# Designing a minibinder for a DUF6810 domain-containing protein

The target is a bacterial DUF6810 domain-containing protein.

Target sequence: MRKIITLFVFTILLSSCASEPEFIPIEKITEADKNYTIEDFKEIKFKQATQYDTRDLPGAISAYYGFIKNDQGKPNDYEIRFYESHISAVENGKKYAENISGENGCIKKQCSFFLENLKHRQKISEPSNVAGGAGNGIPIPKYQAYVIYGNFILLCPGYNENEALKSCTIIVKSLS

Starting binder sequence: SETKELLEETRSLMEEIASNEELEEEDFKDYYEIFKRNFGPAFSEETLEEIEEKHEELLEQHRRRKAEQ

Predicted structure:
Amino acid sequence: MRKIITLFVFTILLSSCASEPEFIPIEKITEADKNYTIEDFKEIKFKQATQYDTRDLPGAISAYYGFIKNDQGKPNDYEIRFYESHISAVENGKKYAENISGENGCIKKQCSFFLENLKHRQKISEPSNVAGGAGNGIPIPKYQAYVIYGNFILLCPGYNENEALKSCTIIVKSLS
Amino acid sequence: SETKELLEETRSLMEEIASNEELEEEDFKDYYEIFKRNFGPAFSEETLEEIEEKHEELLEQHRRRKAEQ
């Protein structure tokens, strides 16, 4: 009887331990040991497509649009905004990142804080996903999450905030 | 009109990527995959064919520039 109970408890523990490791995303706002530049992202194969004019991004010293291929060969596109410090990224950049990202992000001229190439921050929903519509695709926020890591803000694509945070986390963990 | 603006911005971005000597042919194909994922639903099949033709033209121009180096 004791051996059967011990084996049953051990089997339950093995089943729990055999579960896939839980992916733990980084916190949305995290300090780092150093400041970063676009060259750190190029080291992890960021392919720059556009450099934005940052006149309308208070505190930002540079900003980029580009793409990174993941380890499964799928390319994803990102926006990176650089600041002189972590404090500057948080104090100057957080509200701008919040304005454009997530399910309720503003992607229209009337409410977006940063208008440079606004279409880069959009995607078209699948026709069957249009609320109240008979399959007409509409513009929706492409970036479903952001992170502030050290002196940069990274805007990340995804189906939802959780998937976008996973994408952000993978990129940040790839940096040296 | 919004679709027309999207088409113009797409063309401009494809041209910017195409002129970047640091990018390779695979990078062009990767961008086009991203474009289709994000904006493909906005376009008819006919318009997507036109966009693809432009993408192939820019890719060929990039190949020629690389070969001249």
């Amino acid at each position: 009887m004791r051996k059967i109970i011990t084996l049953f408890v051990f089997t339950i523990l093995l089943s729990s331990c055999a579960s896939e490791p839980e992916f733990i995303p980084i916190e949305k706002i995290t300090e780092a040991d150093k400041n970063y530049t676009i060259e750190d992202f190029k080291e992890i194969k960021f392919k720059q497509a556009t450099q934005y004019d940052t006149r309308d991004l208070p505190g930002a010293i540079s900003a980029y649009y580009g793409f990174i291929k993941n380890d499964q060969g799928k390319p994803n596109d990102y926006e990176i905004r650089f600041y002189e410090s972590h404090i500057s990224a948080v104090e100057n950049g957080k509200k701008y990142a919040e304005n454009i990202s997530g399910e309720n992000g503003c992607i229209k001229k009337q409410c977006s804080f940063f208008l440079e190439n606004l279409k880069h921050r959009q995607k078209i929903s699948e026709p069957s996903n249009v609320a109240g519509g008979a399959g007409n695709g509409i513009p929706i926020p492409k970036y479903q999450a952001y992170v502030i890591y050290g002196n940069f803000i990274l805007l990340c694509p995804g189906y939802n905030e959780n998937e976008a945070l996973k994408s952000c986390t993978i990129i940040v963990k790839s940096l040296s | 009109s919004e679709t027309k603006e999207l088409l113009e911005e797409t063309r401009s971005l494809m041209e910017e990527i195409a002129s970047n000597e640091e990018l390779e042919e695979e990078d062009f194909k990767d961008y086009y995959e991203i474009f289709k994922r994000n904006f493909g639903p906005a376009f008819s099949e006919e318009t997507l064919e036109e966009i693809e033709e432009k993408h192939e033209e820019l890719l060929e121009q990039h190949r020629r520039r690389k070969a001249e180096q």

All structures and binding effects here are computed, and none is measured.

## Step 1: Glu2→Asp/Glu5→Asp

Both swaps shorten an acidic side chain in the binder's first helix. Glu2 forms a salt bridge with the target's Lys119, and Glu5 grazes the same lysine.

Grafting the pair onto the starting design leaves its predicted grip about unchanged. Neither aspartate holds a steady contact, probably because of its shorter reach, so the salt bridge seems dispensable here. The starting design remains the parent, the best design so far and the base for the next swaps.

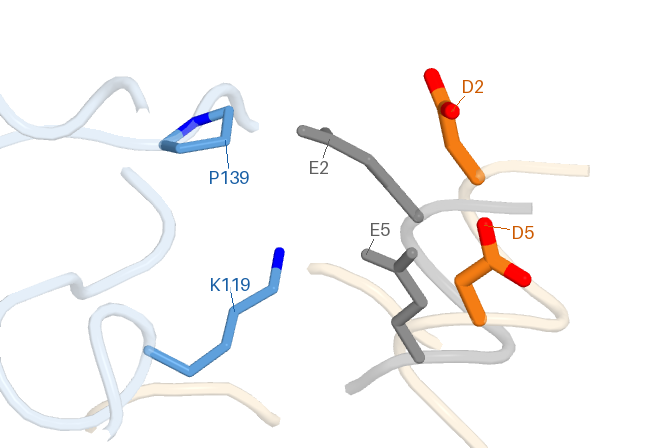
Glu2→Asp/Glu5→Asp near target Lys119 and Pro139, with old side chains in gray, new ones in orange and target residues in blue. These views use one predicted model apiece and draw its polar contacts as dashes; a bond that most other predictions lack is treated as absent in the text.

## Step 2: Ile34→Lys/Arg37→Trp

In the binder's second helix, Ile34 rests against target Phe67, Pro75, Asn76 and Asp77. Arg37 hydrogen-bonds to Asn76 and the backbone of Pro75, while lying against the like-charged Lys74.

This variant shows far poorer predicted binding and is dropped. Lys34 keeps most of the isoleucine's neighbors and forms a salt bridge with Asp77, but Trp37 only brushes target Tyr159. The new charge pair probably cannot make up for the lost hydrogen bonds and branched hydrophobic side chain, though the blame cannot be divided between the swaps.

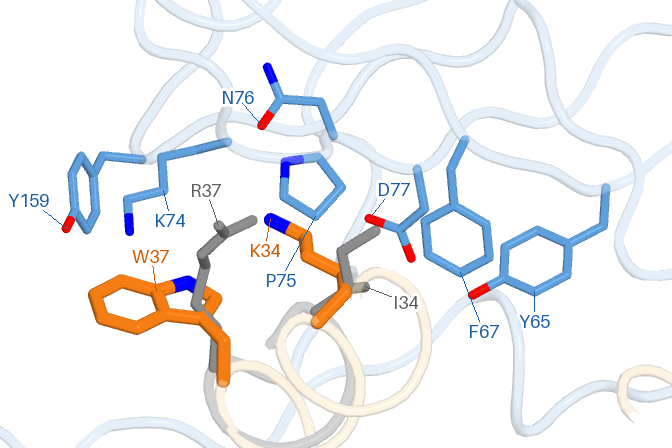
Ile34→Lys/Arg37→Trp with target Phe67, Lys74, Pro75, Asn76, Asp77 and Tyr159.

## Step 3: Leu23→Phe/Asp27→Leu

Leu23, in the loop between these helices, leans on target Lys47. Asp27, in the second helix, forms a salt bridge with that lysine and also touches Phe67.

With these swaps, affinity is predicted to fall sharply, so the parent stays. Phe23 finds no steady partner, and Leu27 retains only Phe67. Binder Glu24 picks up a salt bridge to Lys47, but several contacts from the first helix disappear. Losing the hold of both original residues on Lys47 may unsettle how the binder sits.

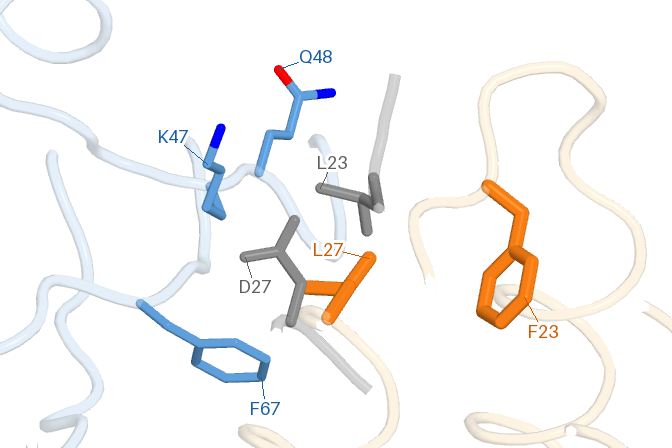
Leu23→Phe/Asp27→Leu with target Lys47, Gln48 and Phe67.

## Step 4: Glu33→Asp

Glu33, in the binder's second helix, lies against target Pro75.

Adding this swap to the parent leaves its modelled grip much the same, and it is not adopted. The shorter Asp33 only skims the proline, which suggests that this contact contributes little.

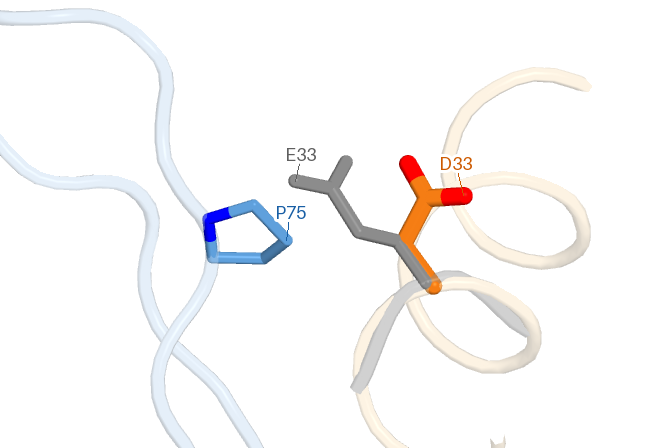
Glu33→Asp beside target Pro75.

## Step 5: Leu13→Gly

Leu13, in the binder's first helix, nestles against target Ala49, Tyr65 and His120.

The glycine variant shows essentially unchanged predicted binding, and the parent is retained. Gly13 has only a faint contact with target Lys119, and binder Glu2 loses its salt bridge. Removing a well-packed leucine would ordinarily carry a cost, and the contacts do not explain why none appears.

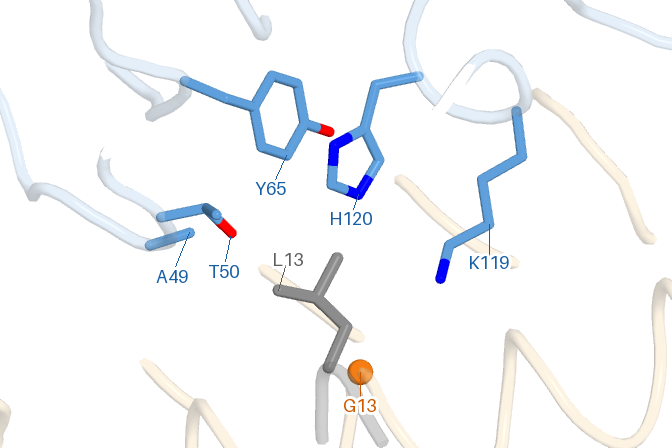
Leu13→Gly with target Ala49, Thr50, Tyr65, Lys119 and His120.

## Step 6: Ile34→Ser/Arg37→Ser

Small polar side chains replace binder Ile34, which covers the target's Phe67 and Pro75 patch, and Arg37, which hydrogen-bonds to Pro75 and Asn76.

Affinity is expected to drop steeply, and the pair is discarded. Ser34 hydrogen-bonds to target Asp77 but gives up the packing, while Ser37 makes no lasting contact. As in step 2, a new polar link to Asp77 apparently cannot replace what isoleucine and arginine provide together.

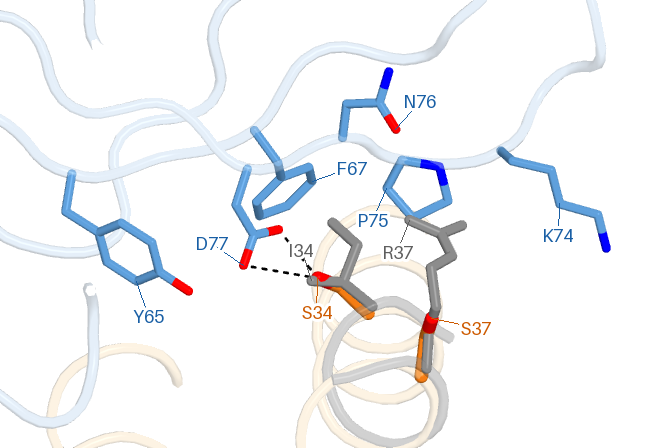
Ile34→Ser/Arg37→Ser with target Phe67, Lys74, Pro75, Asn76 and Asp77.

## Step 7: Leu6→Met/Glu16→Pro

Both positions lie in the binder's first helix, where Leu6 touches target Lys119 and Glu16 touches Thr50.

Grafting these swaps onto the parent loosens its predicted grip, so neither is kept. Both new residues lose steady contact. Binder Glu9 gains a salt bridge to Lys119 and Asn20 a hydrogen bond to the backbone of target Ala49, but other contacts fall away. Proline lacks the backbone NH that a helix uses for hydrogen bonding, so distortion is plausible, although Met6 may share the blame.

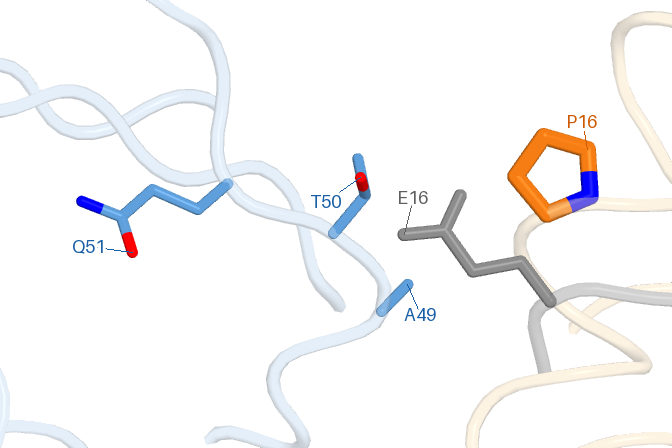
Glu16→Pro with target Ala49, Thr50 and Gln51.

## Step 8: Asp27→Ser/Pro41→Glu

In the second helix, binder Asp27 pairs with target Lys47 and touches Phe67, while Pro41 sits against target Ile124.

The variant shows poorer modelled binding and is set aside. Ser27 keeps Phe67 but loses Lys47, and Glu41 contacts target Pro127 in place of Ile124. Binder Asp30 also slips off Phe67. The cost could come from removing an acid beside a lysine, from losing proline's nonpolar contact, or from both.

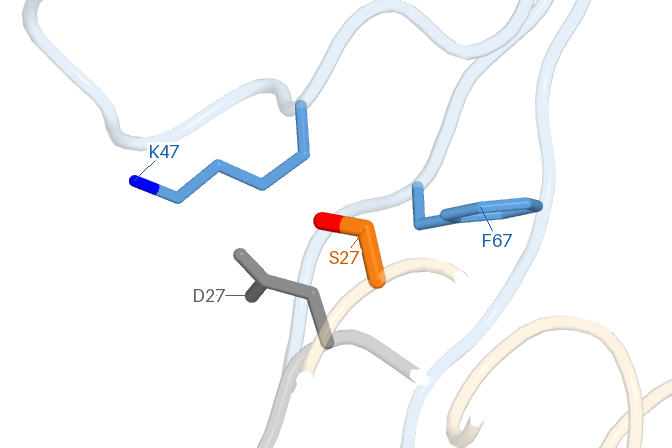
Asp27→Ser with target Lys47 and Phe67.

## Step 9: Glu16→His/Leu23→Lys

Binder Glu16 meets target Thr50 from the first helix, and Leu23 meets Lys47 from the loop.

With this pair, predicted affinity decreases, and the parent stands. His16 has no steady partner. Lys23 hydrogen-bonds to the backbone of target Gln48, but binder Asp27 no longer nestles against Lys47. A positive charge so near the target's lysine may be unfavorable, though the change at position 16 could also matter.

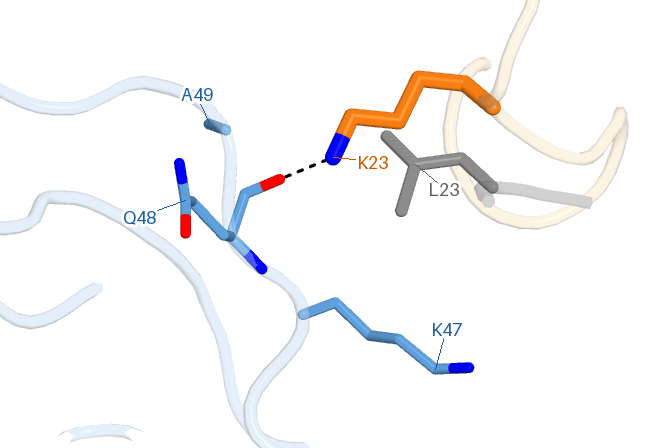
Leu23→Lys with target Lys47, Gln48 and Ala49.

## Step 10: Phe39→Gln

Phe39, in the binder's second helix, presses against target Gln122.

Introducing glutamine improves the predicted grip, and this design becomes the parent. Gln39 hydrogen-bonds to the backbone of Gln122, and binder Glu9 gains a hydrogen bond to the backbone of target His120. Because the swap comes alone, it earns the credit. An amide probably suits the exposed backbone here better than a phenyl ring, which cannot make such a bond.

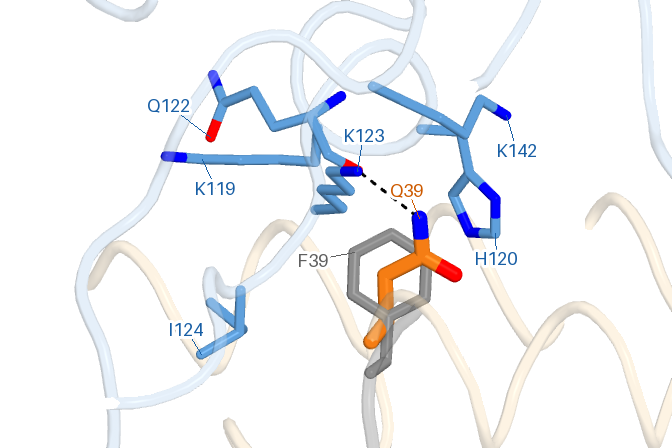
Phe39→Gln with target Lys119, His120, Gln122, Lys123, Ile124 and Lys142.

## Step 11: Leu6→Gln/Tyr31→Leu

Binder Leu6 lies along target Lys119, and Tyr31, in the second helix, rests against target Phe67.

This variant shows weaker predicted binding than the Gln39 parent and is not carried forward. Leu31 touches Phe67 and Ala49, but Gln6 loses steady contact. Binder Glu9 gives up its bond to the His120 backbone, and Leu13 leaves target Thr50 and Tyr65. The first helix seems to sit less snugly, and either swap could be responsible.

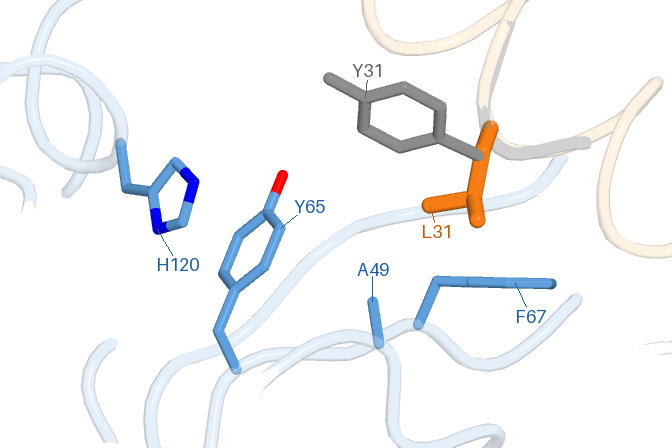
Tyr31→Leu with target Ala49, Tyr65, Phe67 and His120.

## Step 12: Glu16→Ile/Leu23→Phe

In the current parent, binder Glu16 touches and hydrogen-bonds to target Thr50, while Leu23 still leans on Lys47.

Affinity is predicted to stay about put, so the parent does too. Ile16 only grazes target Ala49 and Thr50, whereas Phe23 spreads across Lys47, Gln48 and Phe67. Binder Glu22 loses a salt bridge with target Lys42. Gains and losses may cancel. The tolerance of Phe23 here points toward Asp27→Leu as the trouble in step 3, although the backgrounds differ.

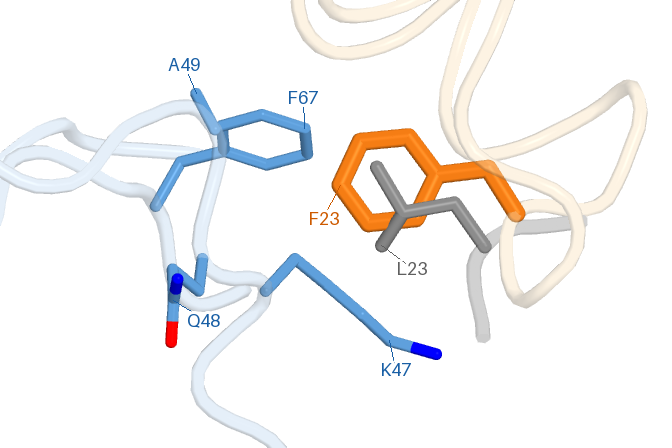
Leu23→Phe with target Lys47, Gln48, Ala49 and Phe67.

## Step 13: Glu2→Ile/Asn20→Gln

Binder Glu2 forms its salt bridge with target Lys119, and Asn20, in the loop, hydrogen-bonds to the backbone of target Gln48.

Grafting these swaps onto the parent weakens its computed grip, and they are dropped. Ile2 only brushes target Lys119 and Pro139, while Gln20 bonds to the backbones of Gln48 and Ala49. The binder also loses the links from Glu9 to His120 and from Glu22 to Lys42. Since Glu2's bridge was dispensable in step 1, these indirect losses may matter more.

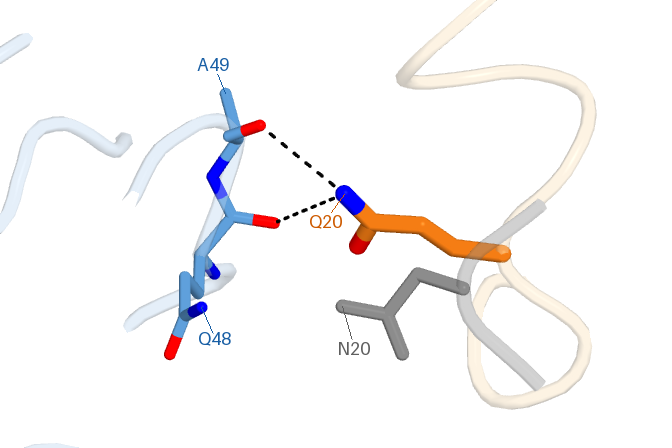
Asn20→Gln with target Gln48 and Ala49.

## Step 14: Ser12→Ala/Leu23→His

Binder Ser12, in the first helix, has no steady target contact. Leu23 lies against target Lys47.

The variant shows better predicted binding and becomes the parent, with both swaps joining Gln39. His23 hydrogen-bonds to the backbone of target Gln48, while binder Asn20 loses its own bond there. Lys23 also reached that backbone in step 9, so the bond alone guarantees nothing. Histidine may help by supplying it while remaining mostly uncharged. Ala12 makes no steady contact but could stabilize the helix, so neither swap can claim the gain alone.

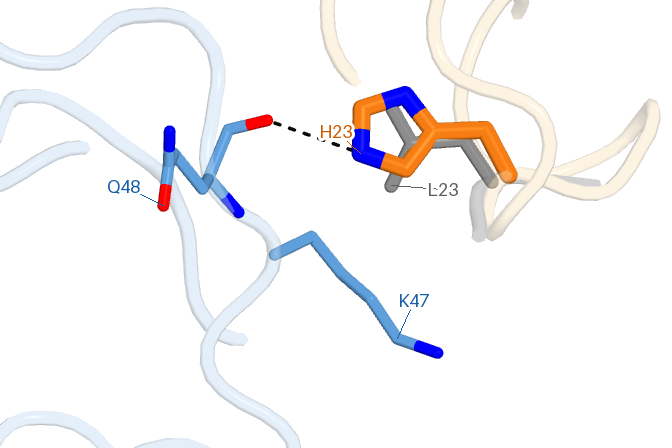
Leu23→His with target Lys47 and Gln48.

## Step 15: Leu13→Ala

In this parent, binder Leu13 fits against target Thr50, Tyr65 and His120.

With alanine in its place, affinity is expected to decrease sharply, and leucine stays. Ala13 has no steady contact, binder Glu5 loses Lys119, and Glu9 loses its bond to the backbone of target Leu118. Yet glycine was tolerated in step 5, so lost bulk cannot be the whole explanation. This parent's first helix may depend more on Leu13 than the starting design's does.

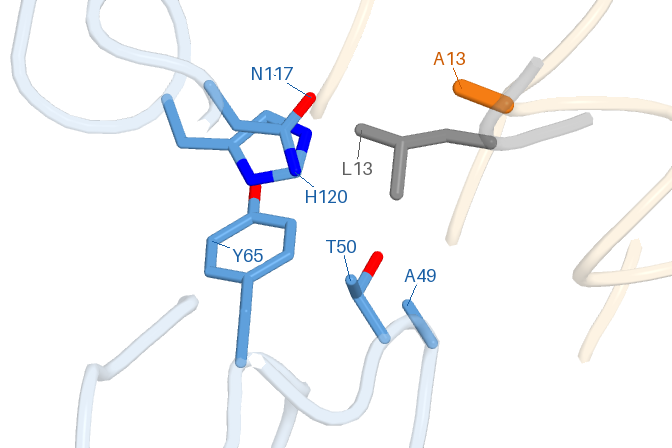
Leu13→Ala with target Ala49, Thr50, Tyr65, Asn117 and His120.

## What this target wants from a binder

The best design carries Ser12→Ala/Leu23→His/Phe39→Gln. It has a confidently modelled interface and is predicted to bind far better than the start.

Final binder sequence: SETKELLEETRALMEEIASNEEHEEEDFKDYYEIFKRNQGPAFSEETLEEIEEKHEELLEQHRRRKAEQ

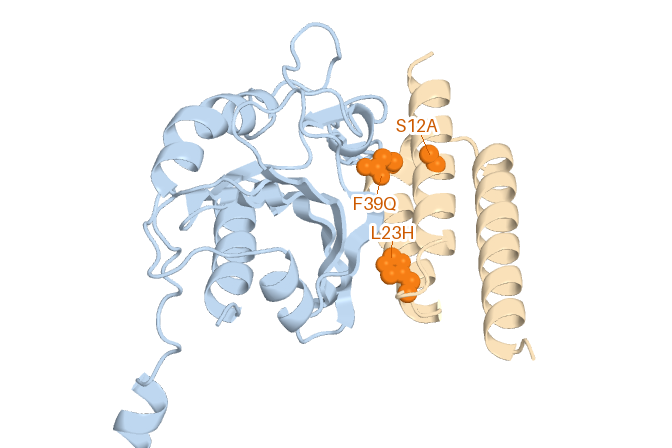
The final complex, with the target in pale blue, the binder in pale orange and side chains that differ from the start as orange spheres.

The predictions favor keeping binder Ile34 and Arg37 together, with a hydrophobic side chain over target Phe67 and Pro75 and a long hydrogen-bond donor reaching Asn76 and the Pro75 backbone. In the final design they also favor Leu13 against target Thr50, Tyr65 and His120.

Around these contacts, the predictions favor polar groups that meet the target's backbone. The clearest case is binder Gln39 at Gln122, with His23 at Gln48 supported only alongside Ala12. Binder acids flank the target's lysines: Glu2, Glu5 and Glu9 at Lys119, Glu22 at Lys42, Asp27 at Lys47, and Glu26 and Asp30 at Lys69. Shorter acids at positions 2, 5 and 33 make little predicted difference in the starting design.

The predictions argue against trading the 34/37 pair for a polar link to Asp77, or trimming Leu13 to alanine in the final design. More tentatively, since these were tested only in pairs, they disfavor replacing binder Asp27, Leu6, Tyr31 or Pro41, putting proline at 16, and placing lysine at 23.